# Side-chain edits in a minibinder against a DUF2383 protein

The target was a bacterial DUF2383 domain-containing protein.

Target sequence: MRFDQTRDILQHQVADYHRSLSRLYRDCTLQNASPRNRLMLDYLSDHESKLAQAIDEFMAEAPHEALDYWFKRIERPFPVADPALLDKASLTDLDRLTGAAVQFKSDLIAFYDHLLLQCDSETTTTLFQTLRDQEDKALKRLIRHAQGLADL

Starting binder sequence: MSDDKDDDEDIKELKKLKYKLEVLSSFAGVLDDDDWDEIYKLLEKILKLIKKIKKDGDSDEVDEIEKMVEKVLKKVEKKRDEDEDDDDDR

Co-folded model of the target and the binder:
């Protein structure tokens, strides 16, 4: 299976990445996380689960033109939801947990930026530019959410 | 009729805004109050552009987009009503 078509990237890489992140955050919640870090983990897990659902729902209604675009060559690998970034310190150190979450979102943003550099379709550019901008807003929001939790 | 460059550019912009709205509305359940404001501003911009285009005549494509926008507005209002039960004081 080729992951050079928008349909496959969204279904088999982007949605799966978000599902994997949601599972990773949930699994950390089931361990001995501090009460403050459990609040952040619940926020992150729910956020990523809803993003995976949003990708699925978009694909069900998107026009074929938006989904059928073929990228010529994607040289940047799609990021991995690496469990090693959520180490034991992330269970009790809010800054450590927040740093991992920022890294996961920054990796996805960098992948979207790579796609956008080589995209020659206005429809596909609008799609991935919008997705990229929404991830950037979500990254800023999770930082603000973590700052609010730091006062507890 | 006319292949007016203004109409062609307006239809291109409308399609771009429509796709942006579809992506944004797909993420509505994970957004905060600022994102609802962005969606409403985009809807207003789309509706103004539809009105401008319709002054030059009817189009099945524009009518179809208008129907989609109305459905998105109803979906957004429903999700916003559900979201108001989630107090950020909790």
């Amino acid at each position: 299976m080729r992951f050079d078509q928008t349909r496959d990237i969204l279904q088999h890489q982007v949605a799966d990445y978000h599902r994997s992140l949601s599972r990773l955050y949930r699994d950390c919640t089931l361990q001995n996380a501090s009460p403050r870090n459990r609040l952040m983990l619940d926020y992150l897990s729910d956020h990523e689960s809803k993003l995976a659902q949003a990708i699925d729902e978009f694909m069900a209604e998107a026009p074929h033109e938006a989904l059928d675009y073929w990228f010529k060559r994607i040289e940047r690998p799609f990021p991995v939801a690496d469990p090693a970034l959520l180490d034991k310190a992330s269970l009790t150190d809010l800054d450590r947990l927040t740093g991992a979450a920022v890294q996961f979102k920054s990796d996805l943003i960098a992948f979207y930026d790579h796609l956008l550099l080589q995209c020659d379709s206005e429809t596909t550019t609008t799609l991935f530019q919008t997705l990229r901008d929404q991830e950037d807003k979500a990254l800023k929001r999770l930082i603000r959410h973590a700052q609010g939790l730091a006062d507890l | 009729m006319s292949d007016d460059k203004d109409d062609d550019e307006d239809i291109k912009e409308l399609k771009k805004l429509k796709y942006k709205l579809e992506v944004l509305s797909s993420f509505a359940g994970v957004l905060d109050d600022d994102d609802w404001d962005e969606i409403y501003k985009l809807l207003e911009k789309i509706l103004k552009l539809i009105k401008k285009i319709k002054k030059d005549g009817d189009s099945d494509e524009v009518d179809e987009i208008e129907k989609m926008v109305e459905k998105v507005l109803k979906k957004v209002e429903k999700k916003r009503d559900e979201d108001e039960d989630d107090d950020d004081d909790r």

All structures and changes in binding were predicted computationally, and none was measured in the laboratory.

## 1. F27V+K75I

In the starting binder, Phe27 of helix 1 lay against target Ala54, Ile55 and Leu131, while Lys75 of helix 3 had no stable contact. The mutant ranked worse and was set aside. It could not be placed reliably on the target. Valine was perhaps too short for this hydrophobic patch, although the edits were not separated.

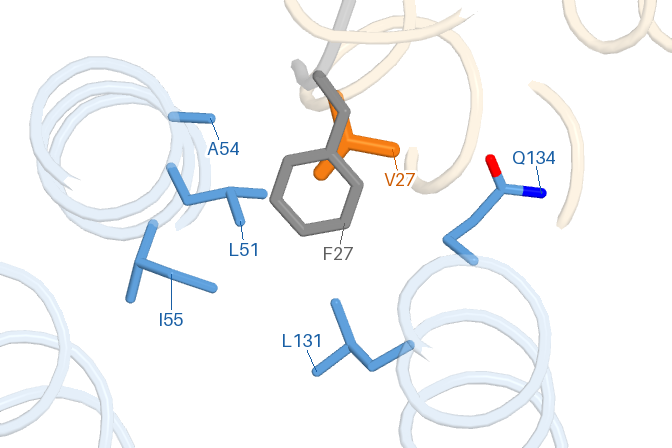
F27V beside target Ala54, Ile55 and Leu131, with the old side chain gray, the new one orange and target residues blue. Dashes in these pictures mark polar contacts in a single prediction; some don't hold up in repeat predictions, and the text doesn't count them.

## 2. K12R+V30Y

On binder helix 1, Lys12 had no lasting partner, and Val30 touched target Lys50 and Leu51. Computed binding went up, making this the working design. The binder shifted, with Tyr30 against target Arg141 and Tyr19 reaching target Phe58. Arg12 made no steady contact, so the tyrosine seemed the likelier cause.

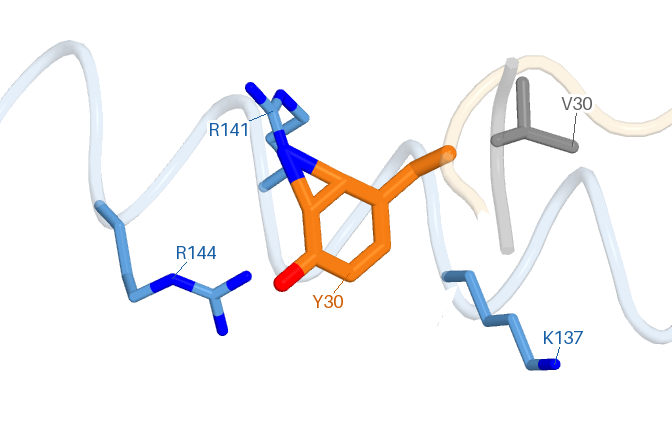
V30Y near target Lys137 and Arg141, with the old binder superimposed on the new pose.

## 3. G29Q+K54R

Binder Gly29, in helix 1, only grazed target Gln134, and binder Lys54, in helix 2, did not engage the target. The calculation favored the mutant, and both edits were kept. Gln29 rested on target Leu51, while Arg54 found no partner. A side chain where glycine had none plausibly added packing.

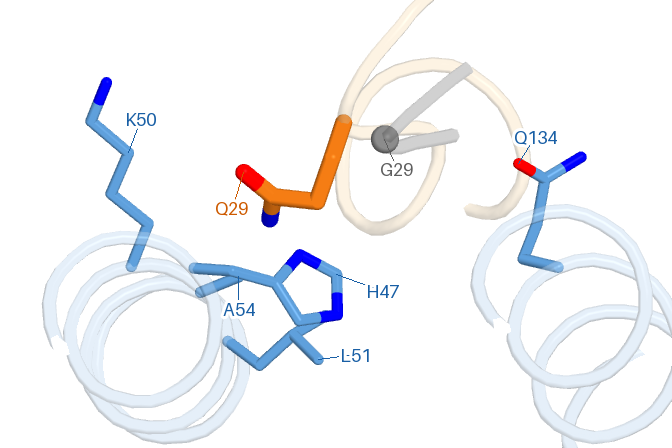
G29Q among target Lys50, Leu51 and Gln134.

## 4. E22L+Y30F

Binder Glu22, in helix 1, lacked a steady contact, and Tyr30 lay on target Arg141. The result was a predicted loss, and neither edit was retained. Leu22 met target Phe58, Glu61 and Ala62, while Phe30 met target His47, Lys50 and Leu51, its backbone hydrogen-bonding to Arg141. Binder Tyr19, however, lost a hydrogen bond to the backbone of target Thr123, suggesting that the new packing had a cost elsewhere.

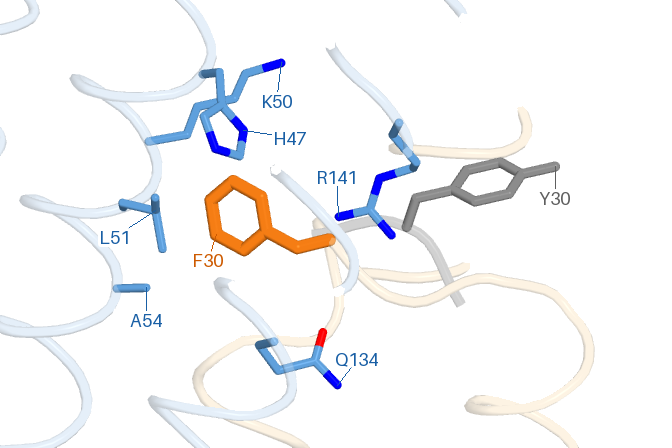
Y30F with target His47, Lys50, Leu51 and Arg141.

## 5. Y30F+D85A

Binder Tyr30, the partner of target Arg141, was replaced together with Asp85, a loop residue without stable contacts. This mutant ranked worse than the working design. Phe30 made the same contacts as in mutant 4, and Gln29 left target Leu51. Because Ala85 also lacked a partner, phenylalanine probably fitted poorly in this particular background.

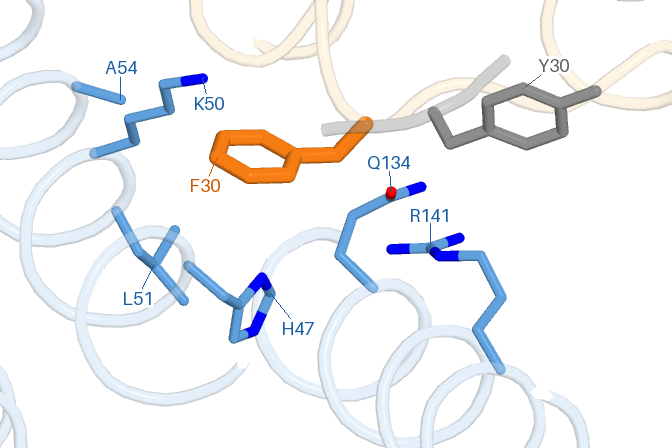
Y30F near target His47, Leu51, Ala54 and Arg141.

## 6. Y19W+Y30Q

Binder Tyr19, in helix 1, touched target Phe58, Pro63, Ala66, Thr123 and Thr126, and Tyr30 touched target Arg141. Computed binding was essentially unchanged, so the working design stood. Trp19 preserved most of the packing and the bond to the Thr123 backbone, while Gln30 lay against Arg141 and hydrogen-bonded to it. Each replacement may have done much the same job as its predecessor.

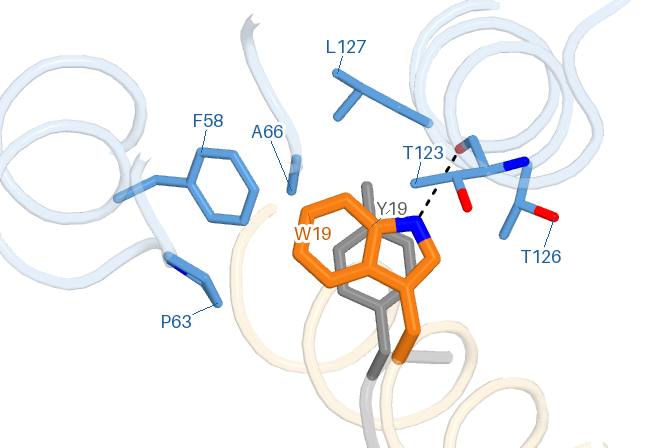
Y19W among target Phe58, Ala66, Thr123 and Thr126.

## 7. Y19V+Y30F

Binder Tyr19, spanning target Phe58, Pro63 and Thr123, became valine, and Tyr30, on target Arg141, became phenylalanine. The pair gave a predicted gain and was carried forward. Val19 settled against target Thr123, Thr126 and Leu127, and Phe30 against target His47, Lys50 and Leu51. Binder Arg12 and Lys15 formed salt bridges with target Glu122 and Glu65, respectively.

Mutants combining Phe30 with Tyr19 had been disfavored, so the positions appeared coupled. A smaller residue at 19 may have let the helix seat Phe30 without strain.

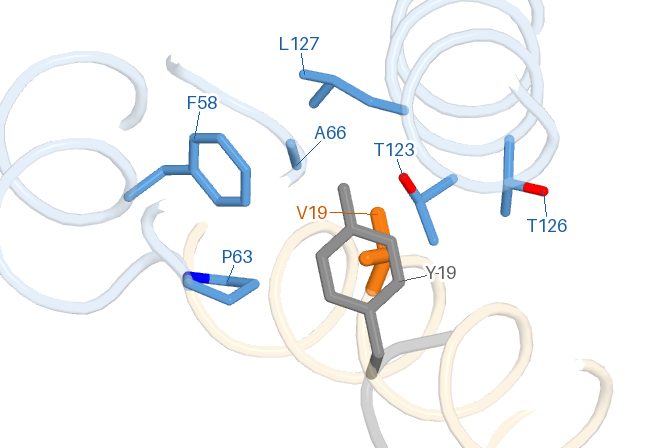
Y19V with target Phe58, Thr123, Thr126 and Leu127.

## 8. V19Y+E61L

Binder Val19 sat on target Thr123, Thr126 and Leu127, whereas the binder's Glu61, in helix 3, had no regular contact. The mutant was disfavored by the calculation and dropped. Tyr19 reached target Pro63 and Ala66 but not Leu127, the Lys15 bridge to target Glu65 disappeared, and Leu61 remained unengaged. This supported the inference that Tyr19 and Phe30 suited each other poorly.

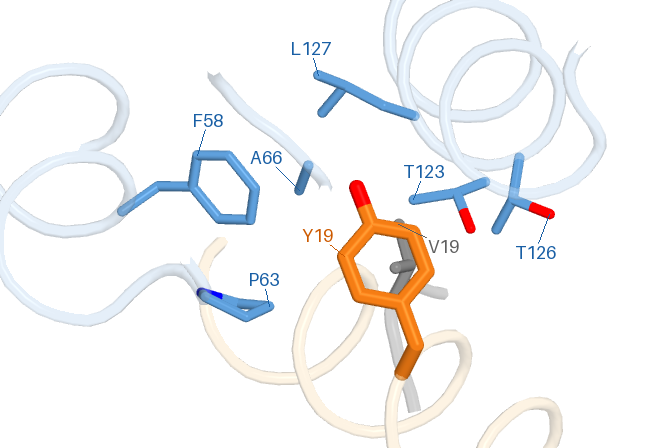
V19Y beside target Pro63, Ala66, Thr123 and Leu127.

## 9. E22L+F30Y

In the working design, Glu22 now touched target Phe58, and Phe30 covered target His47, Lys50 and Leu51. Computed binding went down when both were replaced. Leu22 added target Glu61 and Ala62, while Tyr30 hydrogen-bonded to the backbone of target Asp46 and His47 but left Leu51. Poorer hydrophobic packing at 30 could have been responsible, as could leucine beside an acidic residue.

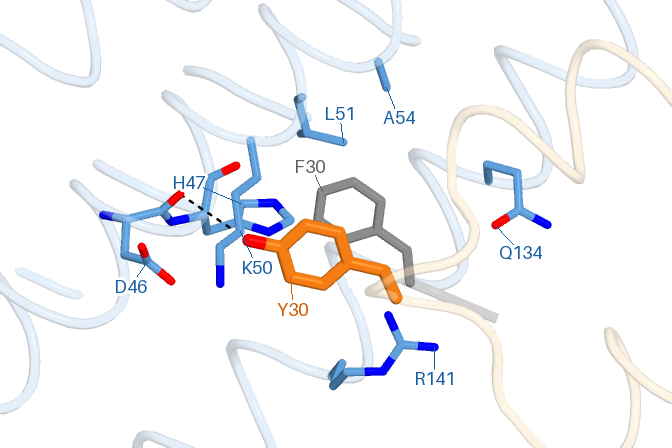
F30Y near target Asp46, His47, Lys50 and Leu51.

## 10. K16F+F30L

Binder Lys16, in helix 1, lay against target Glu122, and Phe30 against target His47, Lys50 and Leu51. The mutant ranked worse. Phe16 only brushed target Glu122 and Thr126, and Leu30 kept Lys50 and Leu51 but lacked the His47 contact and the backbone bond to target Arg141. Either the lost positive charge near Glu122 or the smaller side chain at 30 might have mattered.

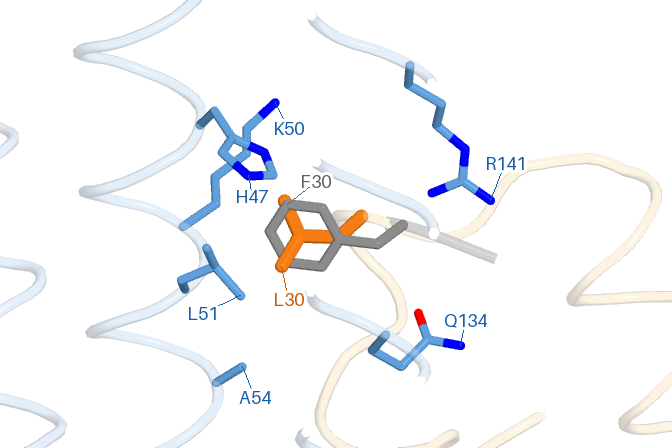
F30L with target His47, Lys50, Leu51 and Arg141.

## 11. V23W+D35Q

Binder Val23, in helix 1, nestled among target Phe58, Leu127, Thr130 and Leu131. Asp35, in binder helix 2, hydrogen-bonded to target Gln134 and formed a salt bridge with target Lys137. The predicted loss was large. No reliable bound arrangement emerged, leaving no new contacts to inspect. Tryptophan probably overfilled a tight site, though removing the aspartate's charge may have contributed.

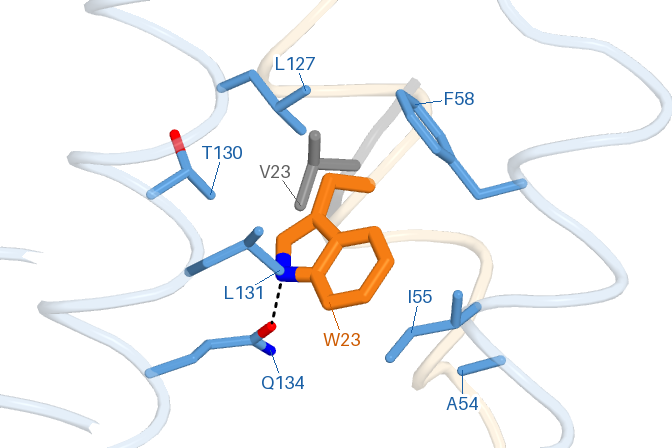
V23W among target Phe58, Leu127, Thr130 and Leu131.

## 12. E22A+L24R

Along binder helix 1, Glu22 contacted target Phe58, and Leu24 contacted target Thr130 and Gln134. The mutant ranked about level with the working design and was not adopted. Ala22 still touched Phe58, and Arg24 still touched Thr130, although near the like charge of target Lys137. A new salt bridge from binder Asp35 to target Arg141 may have offset that repulsion.

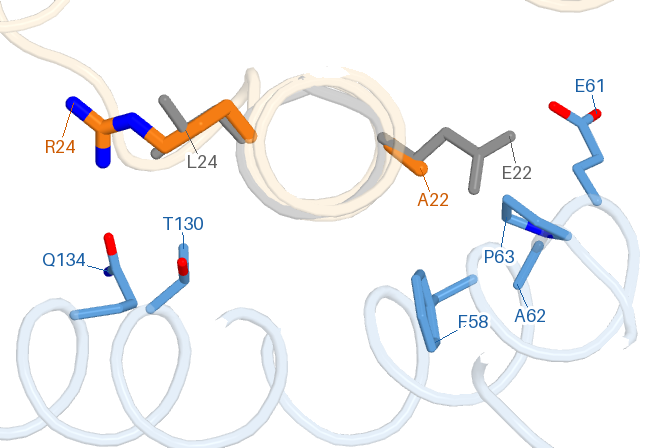
E22A+L24R beside target Phe58, Thr130 and Gln134.

## 13. F27L+F30Y

Binder Phe27 lay across target Leu51, Ala54, Ile55, Leu131 and Gln134, with Phe30 nearby on target His47, Lys50 and Leu51. The calculation showed no clear preference, and the working design was retained. Leu27 kept only Gln134, while Tyr30 moved toward target Gln53 and Ala54 and hydrogen-bonded to target Glu57. Binder Asp32 paired with target Lys50 instead of Lys137. This rearrangement possibly compensated for the missing ring at 27.

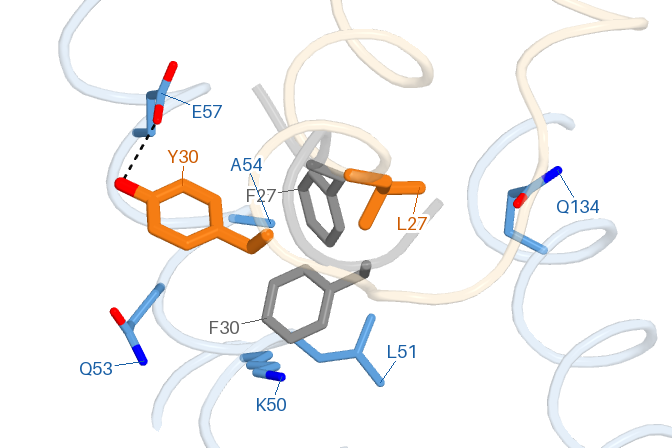
F27L+F30Y near target Lys50, Gln53, Glu57 and Gln134, with the old binder superimposed on the new pose.

## 14. K18E+D35K

Binder Lys18, in helix 1, scarcely reached target Pro63, whereas Asp35 engaged target Gln134 and Lys137. Reversing both charges was disfavored by the calculation. Glu18 rested on Pro63, Lys35 made only glancing contact with Lys137, and binder Asp32 lost its bridge to that lysine. A positive side chain likely suited this basic patch poorly, although its effect was not isolated.

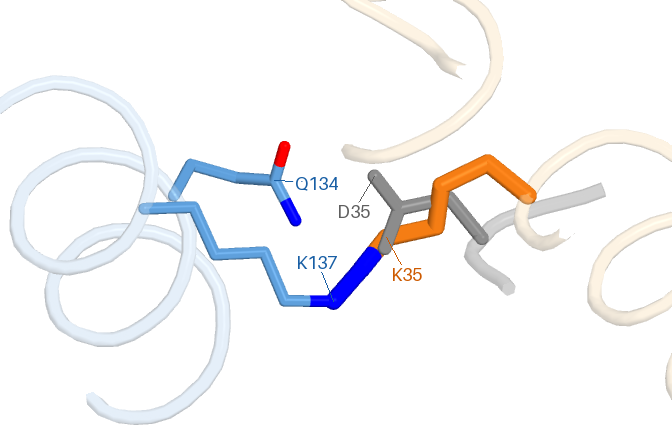
D35K with target Gln134 and Lys137.

## 15. K15N+S26H

On binder helix 1, Lys15 paired with target Glu65, and Ser26 touched target Phe58 and hydrogen-bonded to its backbone. Computed binding went down. Asn15 had no lasting partner, and His26 lay against target Glu57, Phe58 and Glu61 without the backbone bond. The broader packing apparently did not repay the lost polar interactions.

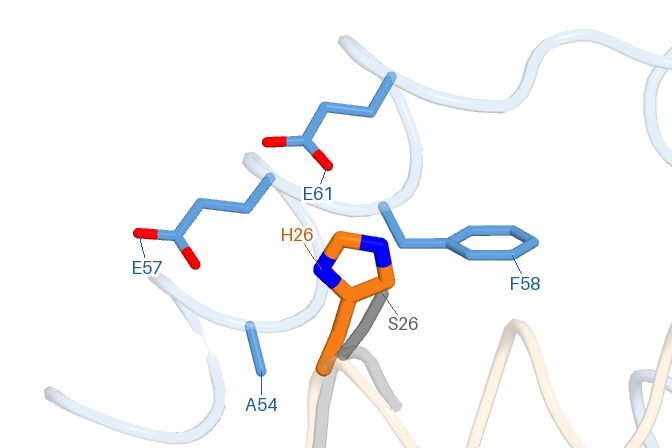
S26H beside target Glu57, Phe58 and Glu61.

## The resulting design and the target's preferences

Mutant 7 was the best design overall and ranked far better than the start, from which it differed by K12R+Y19V+G29Q+V30F+K54R.

Final binder sequence: MSDDKDDDEDIRELKKLKVKLEVLSSFAQFLDDDDWDEIYKLLEKILKLIKKIRKDGDSDEVDEIEKMVEKVLKKVEKKRDEDEDDDDDR

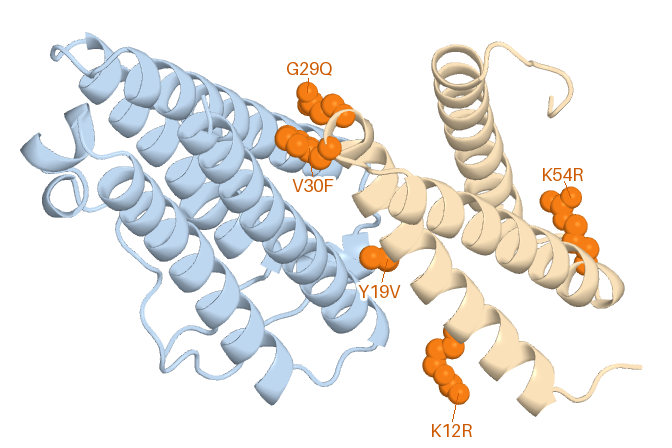
The final complex, with the target pale blue, the binder pale orange and side chains differing from the start shown as orange spheres.

The predictions favored a binder whose first helix presented a hydrophobic face of well-matched sizes. Compact Val19 and Val23 lay around target Leu127, Phe27 covered target Ile55 and Leu131, and Phe30, flanked by Gln29, met target His47 and Leu51. Phe30 was favored with valine at 19 but not with tyrosine, so these positions were best chosen together.

Around this core, the calculation favored complementary polar groups: basic residues at binder positions 12 and 15 for target Glu122 and Glu65, acidic ones at 32 and 35 for target Lys137, and a small hydrogen-bonding side chain at 26.

Bulk at binder positions 23 or 26, valine at 27, leucine at 22 or 30, and removal of the original charges at 15, 16 or 35 all accompanied predicted losses. The predictions argued for avoiding them, with the caution that each was tested alongside a second edit.